Edits to a helical minibinder modelled against a Lutimonas YceI family protein

A phenylalanine in a loop marked the binding site on the target, a YceI family protein from Lutimonas. It lay alongside a tyrosine and a leucine, on a surface otherwise rich in aspartates and lysines. The binder was an 85-residue minibinder that met this surface with two helices. All structures and outcomes described here were predicted by modelling, and none was checked by experiment.

Target sequence: MKNFIKKSVYATFLLFTMVVVAQEQYEAATASSKVNWKGSKPTGEHYGKVALKDGHFKVANGMIVGGEFNIDMNSIVVEDLPQDDKYNAKLVNHLKSDDFFGAATYPLAHFNVTSTEKKGDQTLIKGDLKIKEKTHSISFLADVSVSDKNLYLKTETFTIDRSKWDIKYKSQSFFSDLGDKFISDDIELSVVVEANK

Starting binder sequence: MTEEERQRFQQRLQDIKSDYRRQRAALRQRRAEALRRLRARRGGGGDDEDERDLMAEFDEMEDEIFDEYQERMKKFEADIAAAQQ

Here is the predicted structure of the unmutated complex.
Amino acid sequence: MKNFIKKSVYATFLLFTMVVVAQEQYEAATASSKVNWKGSKPTGEHYGKVALKDGHFKVANGMIVGGEFNIDMNSIVVEDLPQDDKYNAKLVNHLKSDDFFGAATYPLAHFNVTSTEKKGDQTLIKGDLKIKEKTHSISFLADVSVSDKNLYLKTETFTIDRSKWDIKYKSQSFFSDLGDKFISDDIELSVVVEANK
Amino acid sequence: MTEEERQRFQQRLQDIKSDYRRQRAALRQRRAEALRRLRARRGGGGDDEDERDLMAEFDEMEDEIFDEYQERMKKFEADIAAAQQ
């Protein structure tokens, strides 16, 4: 009796663990996806875009269950200044420099989805963001629409603290004598991803 | 590291910070004077484009003094690390 019950429990457990949840992969359409950024200081703000290089979501039962994305750090553009303004090019070059993102050394940032949770009509997405040499967990709310062929994701505006990635230029976290000449450690982000099977 | 070495490093840190504060204060005074002179031209008003150009020029000078301060702090931190080996 003891050995029969033990064998029955093992067989039942093995059958239960053989339930496979089908996952489908939706590839990011990089031309129609966008990452908006905004940085600020006491005297104003700058904003623009950075492009995805590639990425995908994994979906099971109509829910995002995973995903990985590469962000092309050399694609940074500034939009608050006219494209023919010499200060547009200066700001783009400065953001790519070792003062900020070091895009020559670190051409890709990386985001890996670690968990998702329904929050009413929205999805709370948590994941690991690598910029330069550091990885930190971030979370944000998004509107997600999944169909048989397409996935559309649009985030709420959220912030990251650049000092966690050792981006120190005029940061109050690293310099105490800046007065009103600091650049905020908060970078505001909003993301739209269109993805297809 | 000896107590004398520690005191010399502490003084060097304060000198780096005080030099930066003085440079910023001096630049702020130069900016205010330059704006007053620009606005005084032609009966008390400057062109908005001229003011934006002047402000951008002073913002570049501000970045230059910060860049020097950052380099001095990097050298200071490297020298402390070397003295602790």

In the starting model, helix 1 of the binder lay against target D177 and L178. Helix 2 ran from target Y87 and K90 to the loop region around Y169 and F175. Each design was made from the best one so far, called the reference, and compared with it.

The first design combined E60M and F66W, both in helix 2, and the modelled interaction became much weaker. Binder E60 had packed against and hydrogen-bonded to target Y87 and formed a salt bridge with K90, while binder F66 had nestled among target Y169, K170, F175 and L178. The variant could not be placed reliably on the target. Methionine lacks the charge of glutamate and tryptophan is bulkier than phenylalanine, so either edit could have been responsible.

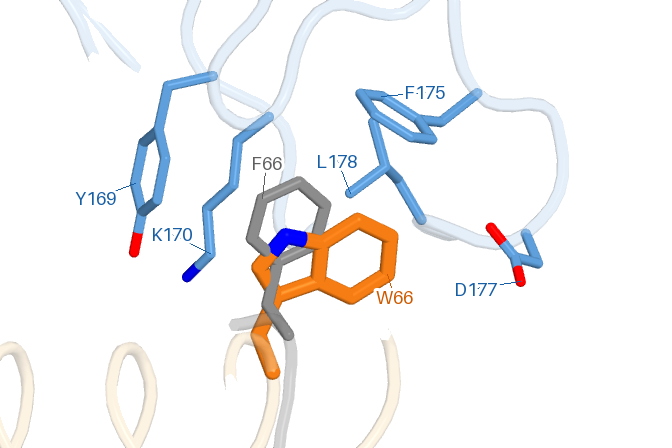
F66W beside target Y169, K170, F175, D177 and L178, with the old side chain in gray, the new one in orange and target residues in blue. Throughout, dashed lines are the polar contacts of just the one model drawn; the text follows the consensus of the predictions, so the two can differ.

F66H alone also weakened the modelled interaction greatly, leaving no dependable bound structure. Histidine keeps a flat ring but is smaller and more polar, and it was probably a poor match for the aromatic and aliphatic surfaces that had surrounded F66.

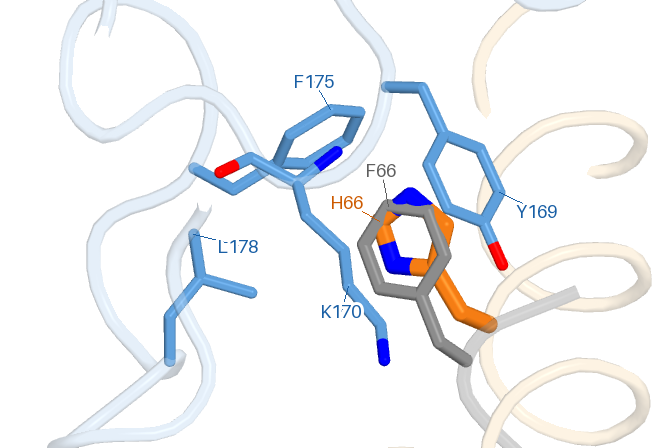
F66H with target Y169, K170, F175 and L178.

With F66S, the modelled interaction was again far weaker and the binder's position uncertain. Serine removes the ring altogether, which presumably left the hydrophobic patch around target F175 and L178 uncovered.

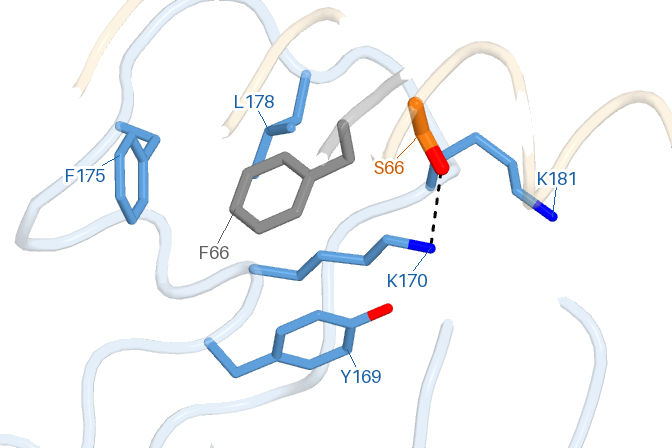
F66S with target Y169, K170, F175, L178 and K181.

E62I, in helix 2, produced a much weaker modelled interaction. Binder E62 had rested against target K181, and no trustworthy complex emerged for the isoleucine variant. A flexible, acidic side chain likely suited the neighbouring lysine better than a branched, nonpolar one.

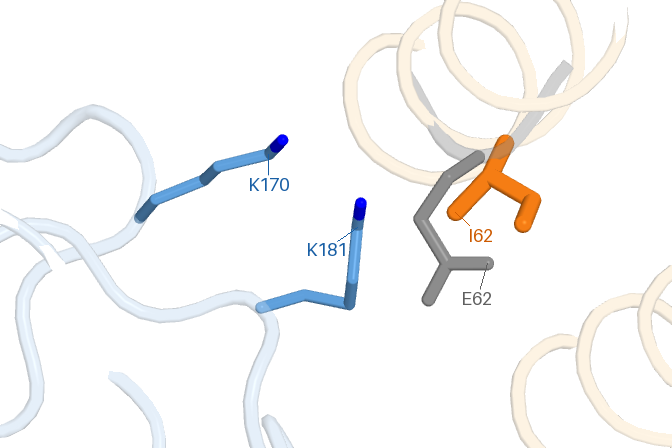
E62I with target K170 and K181.

Pairing E60Q with F66Y made the modelled interaction far weaker, with no settled binding arrangement. Both edits were conservative, but glutamine cannot form the salt bridge to target K90, and tyrosine adds a hydroxyl to a closely packed ring. Their effects could not be separated.

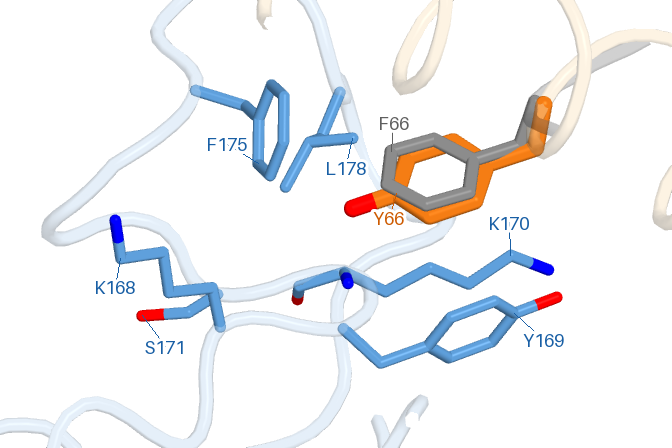
F66Y, laid onto the earlier design's pose, with target K168, Y169, K170, S171, F175 and L178.

The helix 1 edit R24I sharply weakened the modelled interaction. Binder R24 had hydrogen-bonded to the backbone of target D177 and L178, which an isoleucine side chain cannot do. The variant had no reliable placement, suggesting that these bonds helped anchor the helix to the loop.

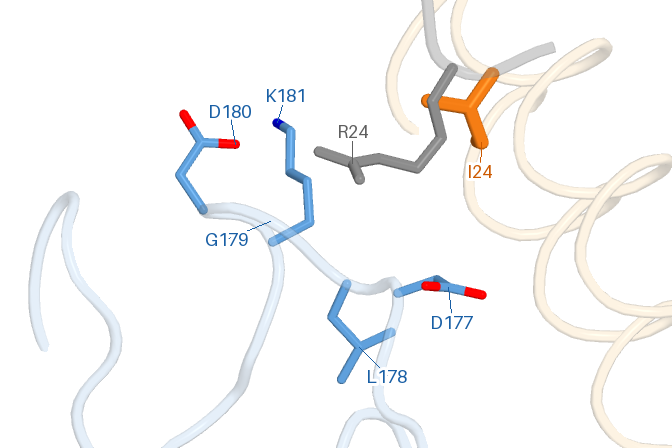
R24I beside the target loop from D177 to K181.

D63W, in helix 2, left the modelled interaction much weaker and the complex poorly defined. Binder D63 had formed a salt bridge with target K170. Tryptophan removed that charge and added considerable bulk, either of which may have mattered.

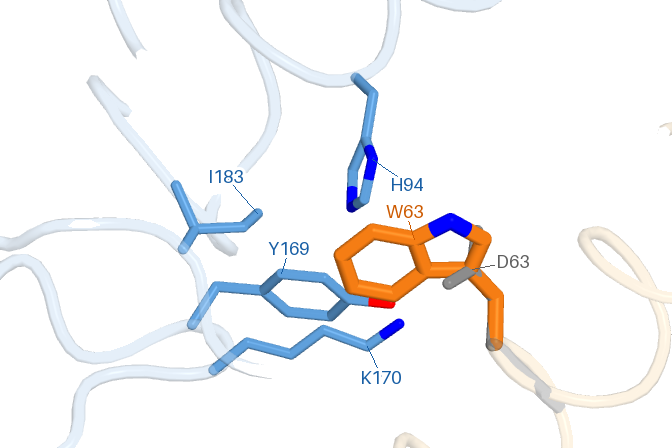
D63W, laid onto the earlier design's pose, with target H94, Y169, K170 and I183.

A56S and Q70R, made together in helix 2, strengthened the modelled interaction. Binder S56 lay against target Y87 as alanine had. At position 70, a hydrogen bond to target D99 became a salt bridge, and the arginine packed against Y169 as well as F175. Binder K17 also gained a salt bridge with target D177, while binder E60 lost its hydrogen bond to Y87. Arginine plausibly suited a site with an acid beside aromatic rings, although neither edit was tested alone. This design became the reference.

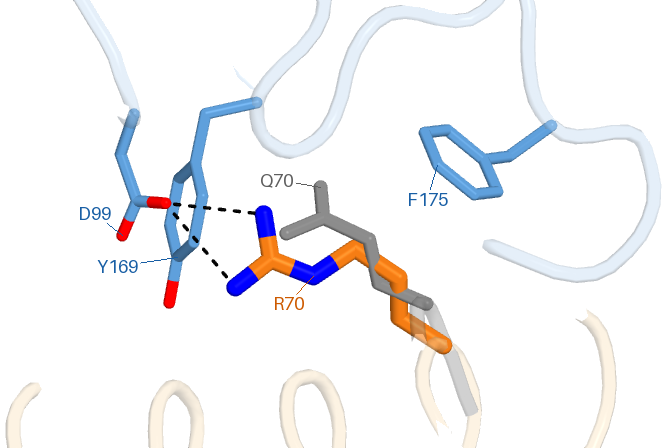
Q70R with target D99, Y169 and F175.

After M73Y, in helix 2, the modelled interaction was much weaker. Neither methionine nor tyrosine touched the target consistently. Contacts shifted elsewhere, with binder R28 losing a salt bridge to target D180 and binder D53 gaining one to target K86, but these did not explain the size of the loss.

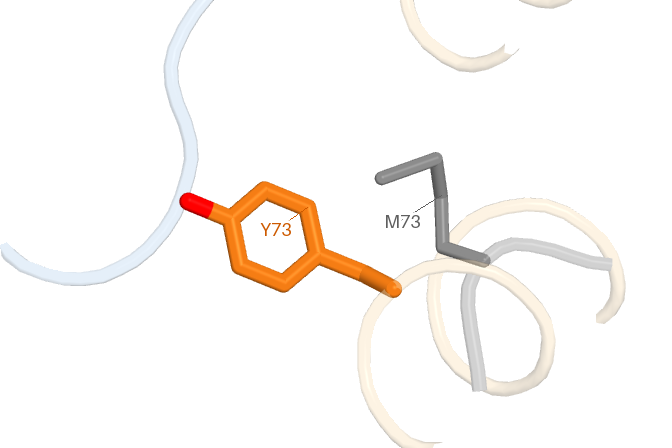
M73Y, with no target residue close enough to be drawn.

K17N, in helix 1, greatly weakened the modelled interaction and gave no credible bound arrangement. In this reference, binder K17 both packed against target D177 and formed a salt bridge with it. The shorter, neutral asparagine could not supply that bridge, which may have mattered in this setting.

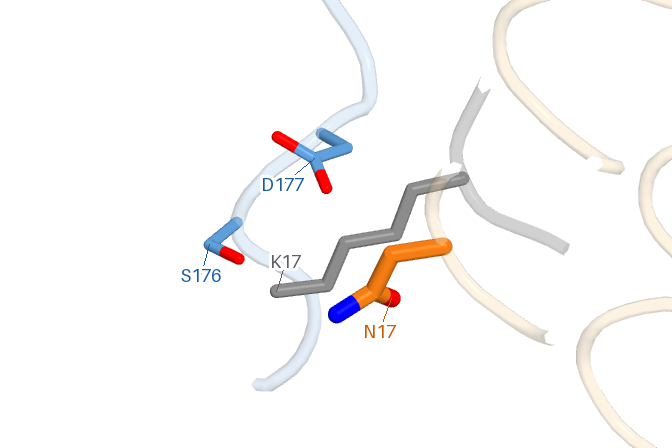
K17N with target S176 and D177.

A much weaker modelled interaction followed Y20K, also in helix 1. Binder Y20 had packed against target D177 and L178, whereas the lysine formed a salt bridge with D177 and a hydrogen bond to its backbone. Binder K17 and R21 both lost their own bridges to D177, though R24 gained one to target D180. The lysine seemed to displace existing partners of D177 while giving up the ring's packing.

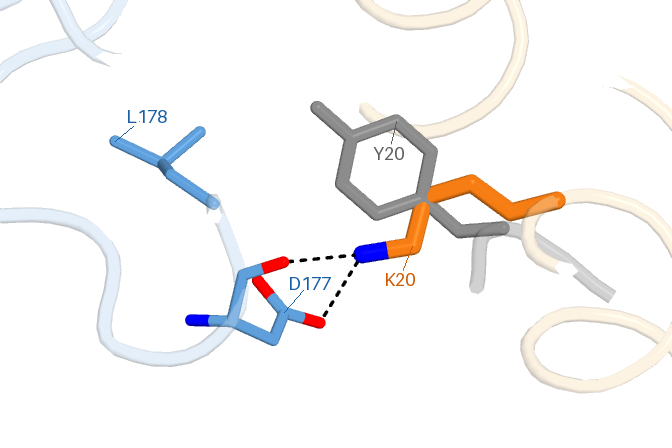
Y20K with target D177 and L178.

D53I, in helix 2, made the modelled interaction stronger. Binder D53 had sat near the like charge of target D85, and the isoleucine only grazed D85 and Y87, so relief of repulsion was a likelier cause than new packing. Elsewhere, binder Y69 gained a hydrogen bond to target D177, and binder Y20 and R24 stopped packing against L178. The edit was carried into the new reference.

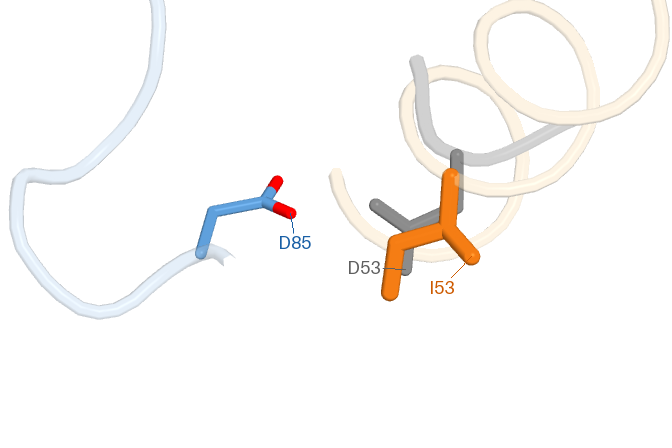
D53I with target D85.

The modelled interaction became weaker with R52Y, in helix 2. Binder R52 had packed against target L81 and P82, while the tyrosine lay against L81, D85 and Y87 and hydrogen-bonded to D85. However, binder E57 lost contact with target Y87, D63 with target Y169, and Y69 its bond to target D177. The local gains may have come at the expense of the fit further along the helix.

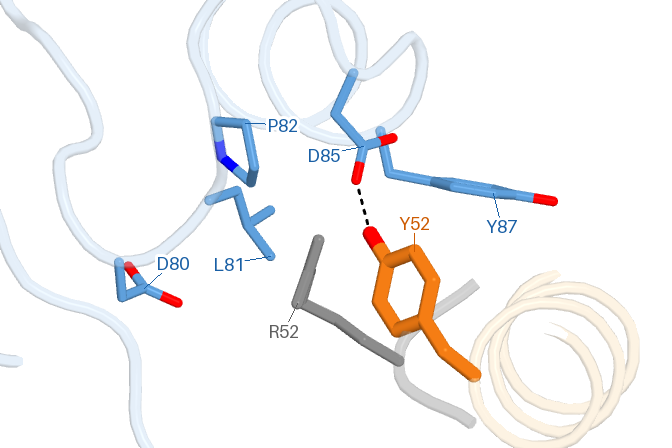
R52Y with target D80, L81, P82, D85 and Y87.

K17L together with R70N weakened the modelled interaction substantially. Binder L17 had no lasting contact with the target, where lysine had paired with D177. Binder N70 hydrogen-bonded to target D99 but lacked the arginine's salt bridge and its packing against Y169 and F175. Binder R52 and S56 also lost their packing. Both edits removed a positive charge facing an aspartate, and the loss could not be assigned to either.

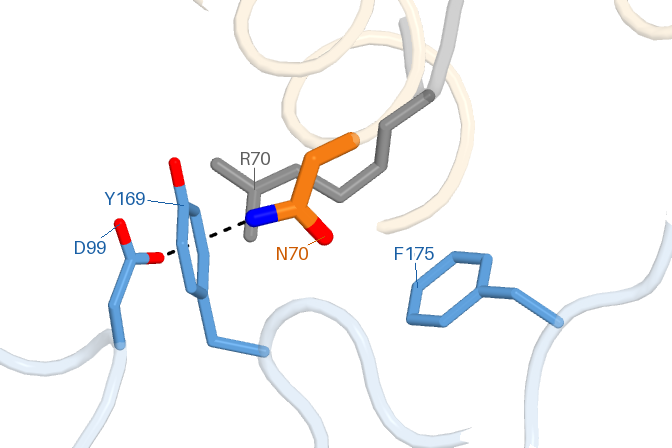
R70N with target D99, Y169 and F175.

R28D, in helix 1, gave a stronger modelled interaction. Binder R28 had formed a salt bridge with target D180 while lying near the like charge of K181. Aspartate reversed this, pairing with K181 and lying near D180. Since one attraction and one repulsion remained, the contacts did not clearly explain the gain, though the shorter acid may have fitted better beside K181. This design became the reference.

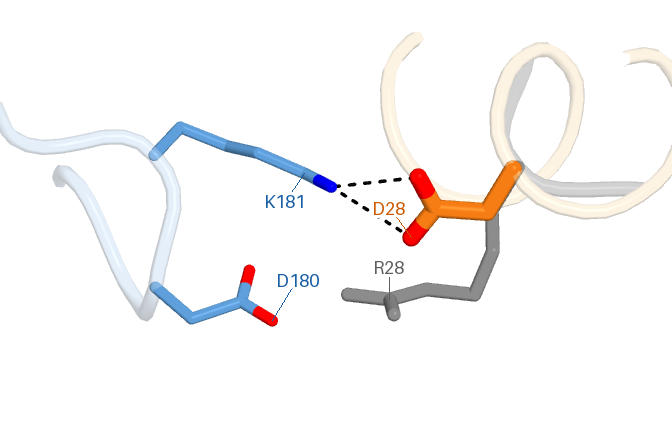
R28D with target D180 and K181.

M73Y, repeated on this reference, left the modelled interaction essentially unchanged. Position 73 again made no regular contact with the target, while binder R52 gained packing against target P82 and a salt bridge with D85. The earlier penalty was therefore not a fixed property of tyrosine here. The edit was not kept.

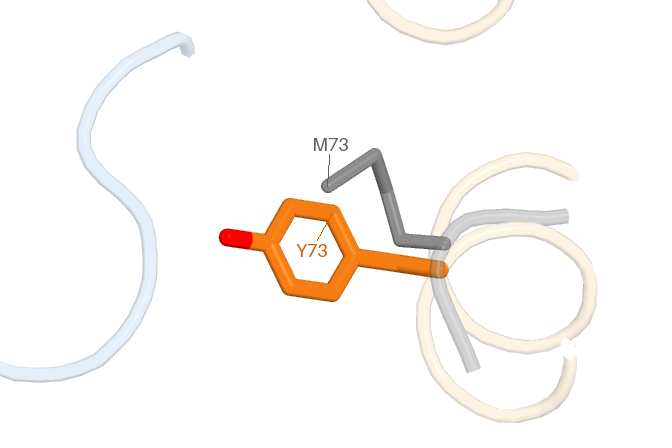
M73Y, with no target residue within drawing range.

K17N was also repeated, and the modelled interaction stayed about the same. Binder K17 now only packed against target D177, without a salt bridge, and the asparagine just brushed it. Binder R24 gained a bridge to D177 and packing against L178. Having less to lose at position 17, with R24 compensating, could explain the difference from the earlier result. The reference was retained.

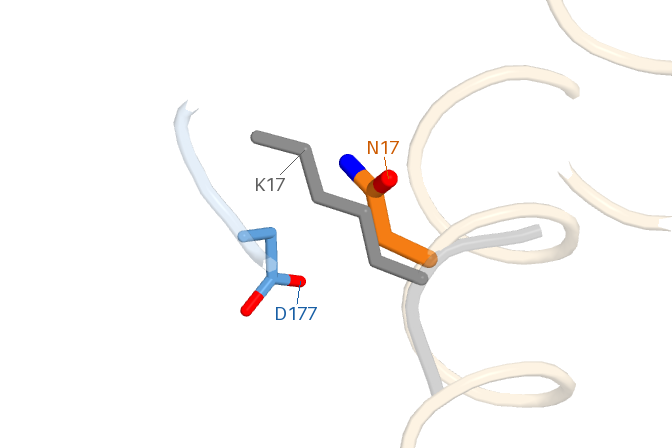
K17N with target D177.

The best design overall carried R28D, D53I, A56S and Q70R. Its modelled interaction was far stronger than that of the starting design, and its interface was predicted with confidence.

Final binder sequence: MTEEERQRFQQRLQDIKSDYRRQRAALDQRRAEALRRLRARRGGGGDDEDERILMSEFDEMEDEIFDEYRERMKKFEADIAAAQQ

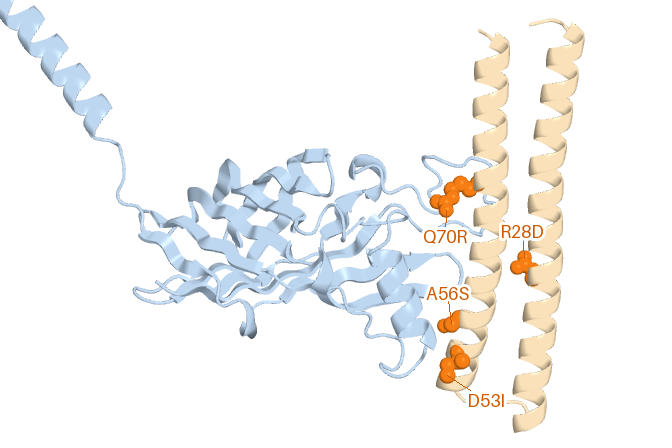
The final complex, with the target in pale blue, the binder in pale orange and side chains that differ from the start as orange spheres.

Taken together, the predictions favored phenylalanine at binder position 66, against target Y169, K170, F175 and L178, and every design that replaced it fared far worse. Around it they favored acids at binder positions 62 and 63, facing target K181 and K170. Glutamate at 60, facing target K90, and arginine at 70, reaching target D99, Y169 and F175, also belonged to the preferred set, although these positions were changed only in paired edits. On helix 1, the models preferred tyrosine at 20 for packing, arginine at 24 for bonding to the backbone of target D177 and L178, and aspartate at 28 beside target K181.

The predictions disfavored an acid at binder position 53 near target D85, nonpolar replacements for the charged residues at 24, 62 and 63, and new contacts that came at the cost of existing ones, as with Y20K and R52Y. The effects at positions 17 and 73 depended on the rest of the binder, and changing them brought no predicted gain.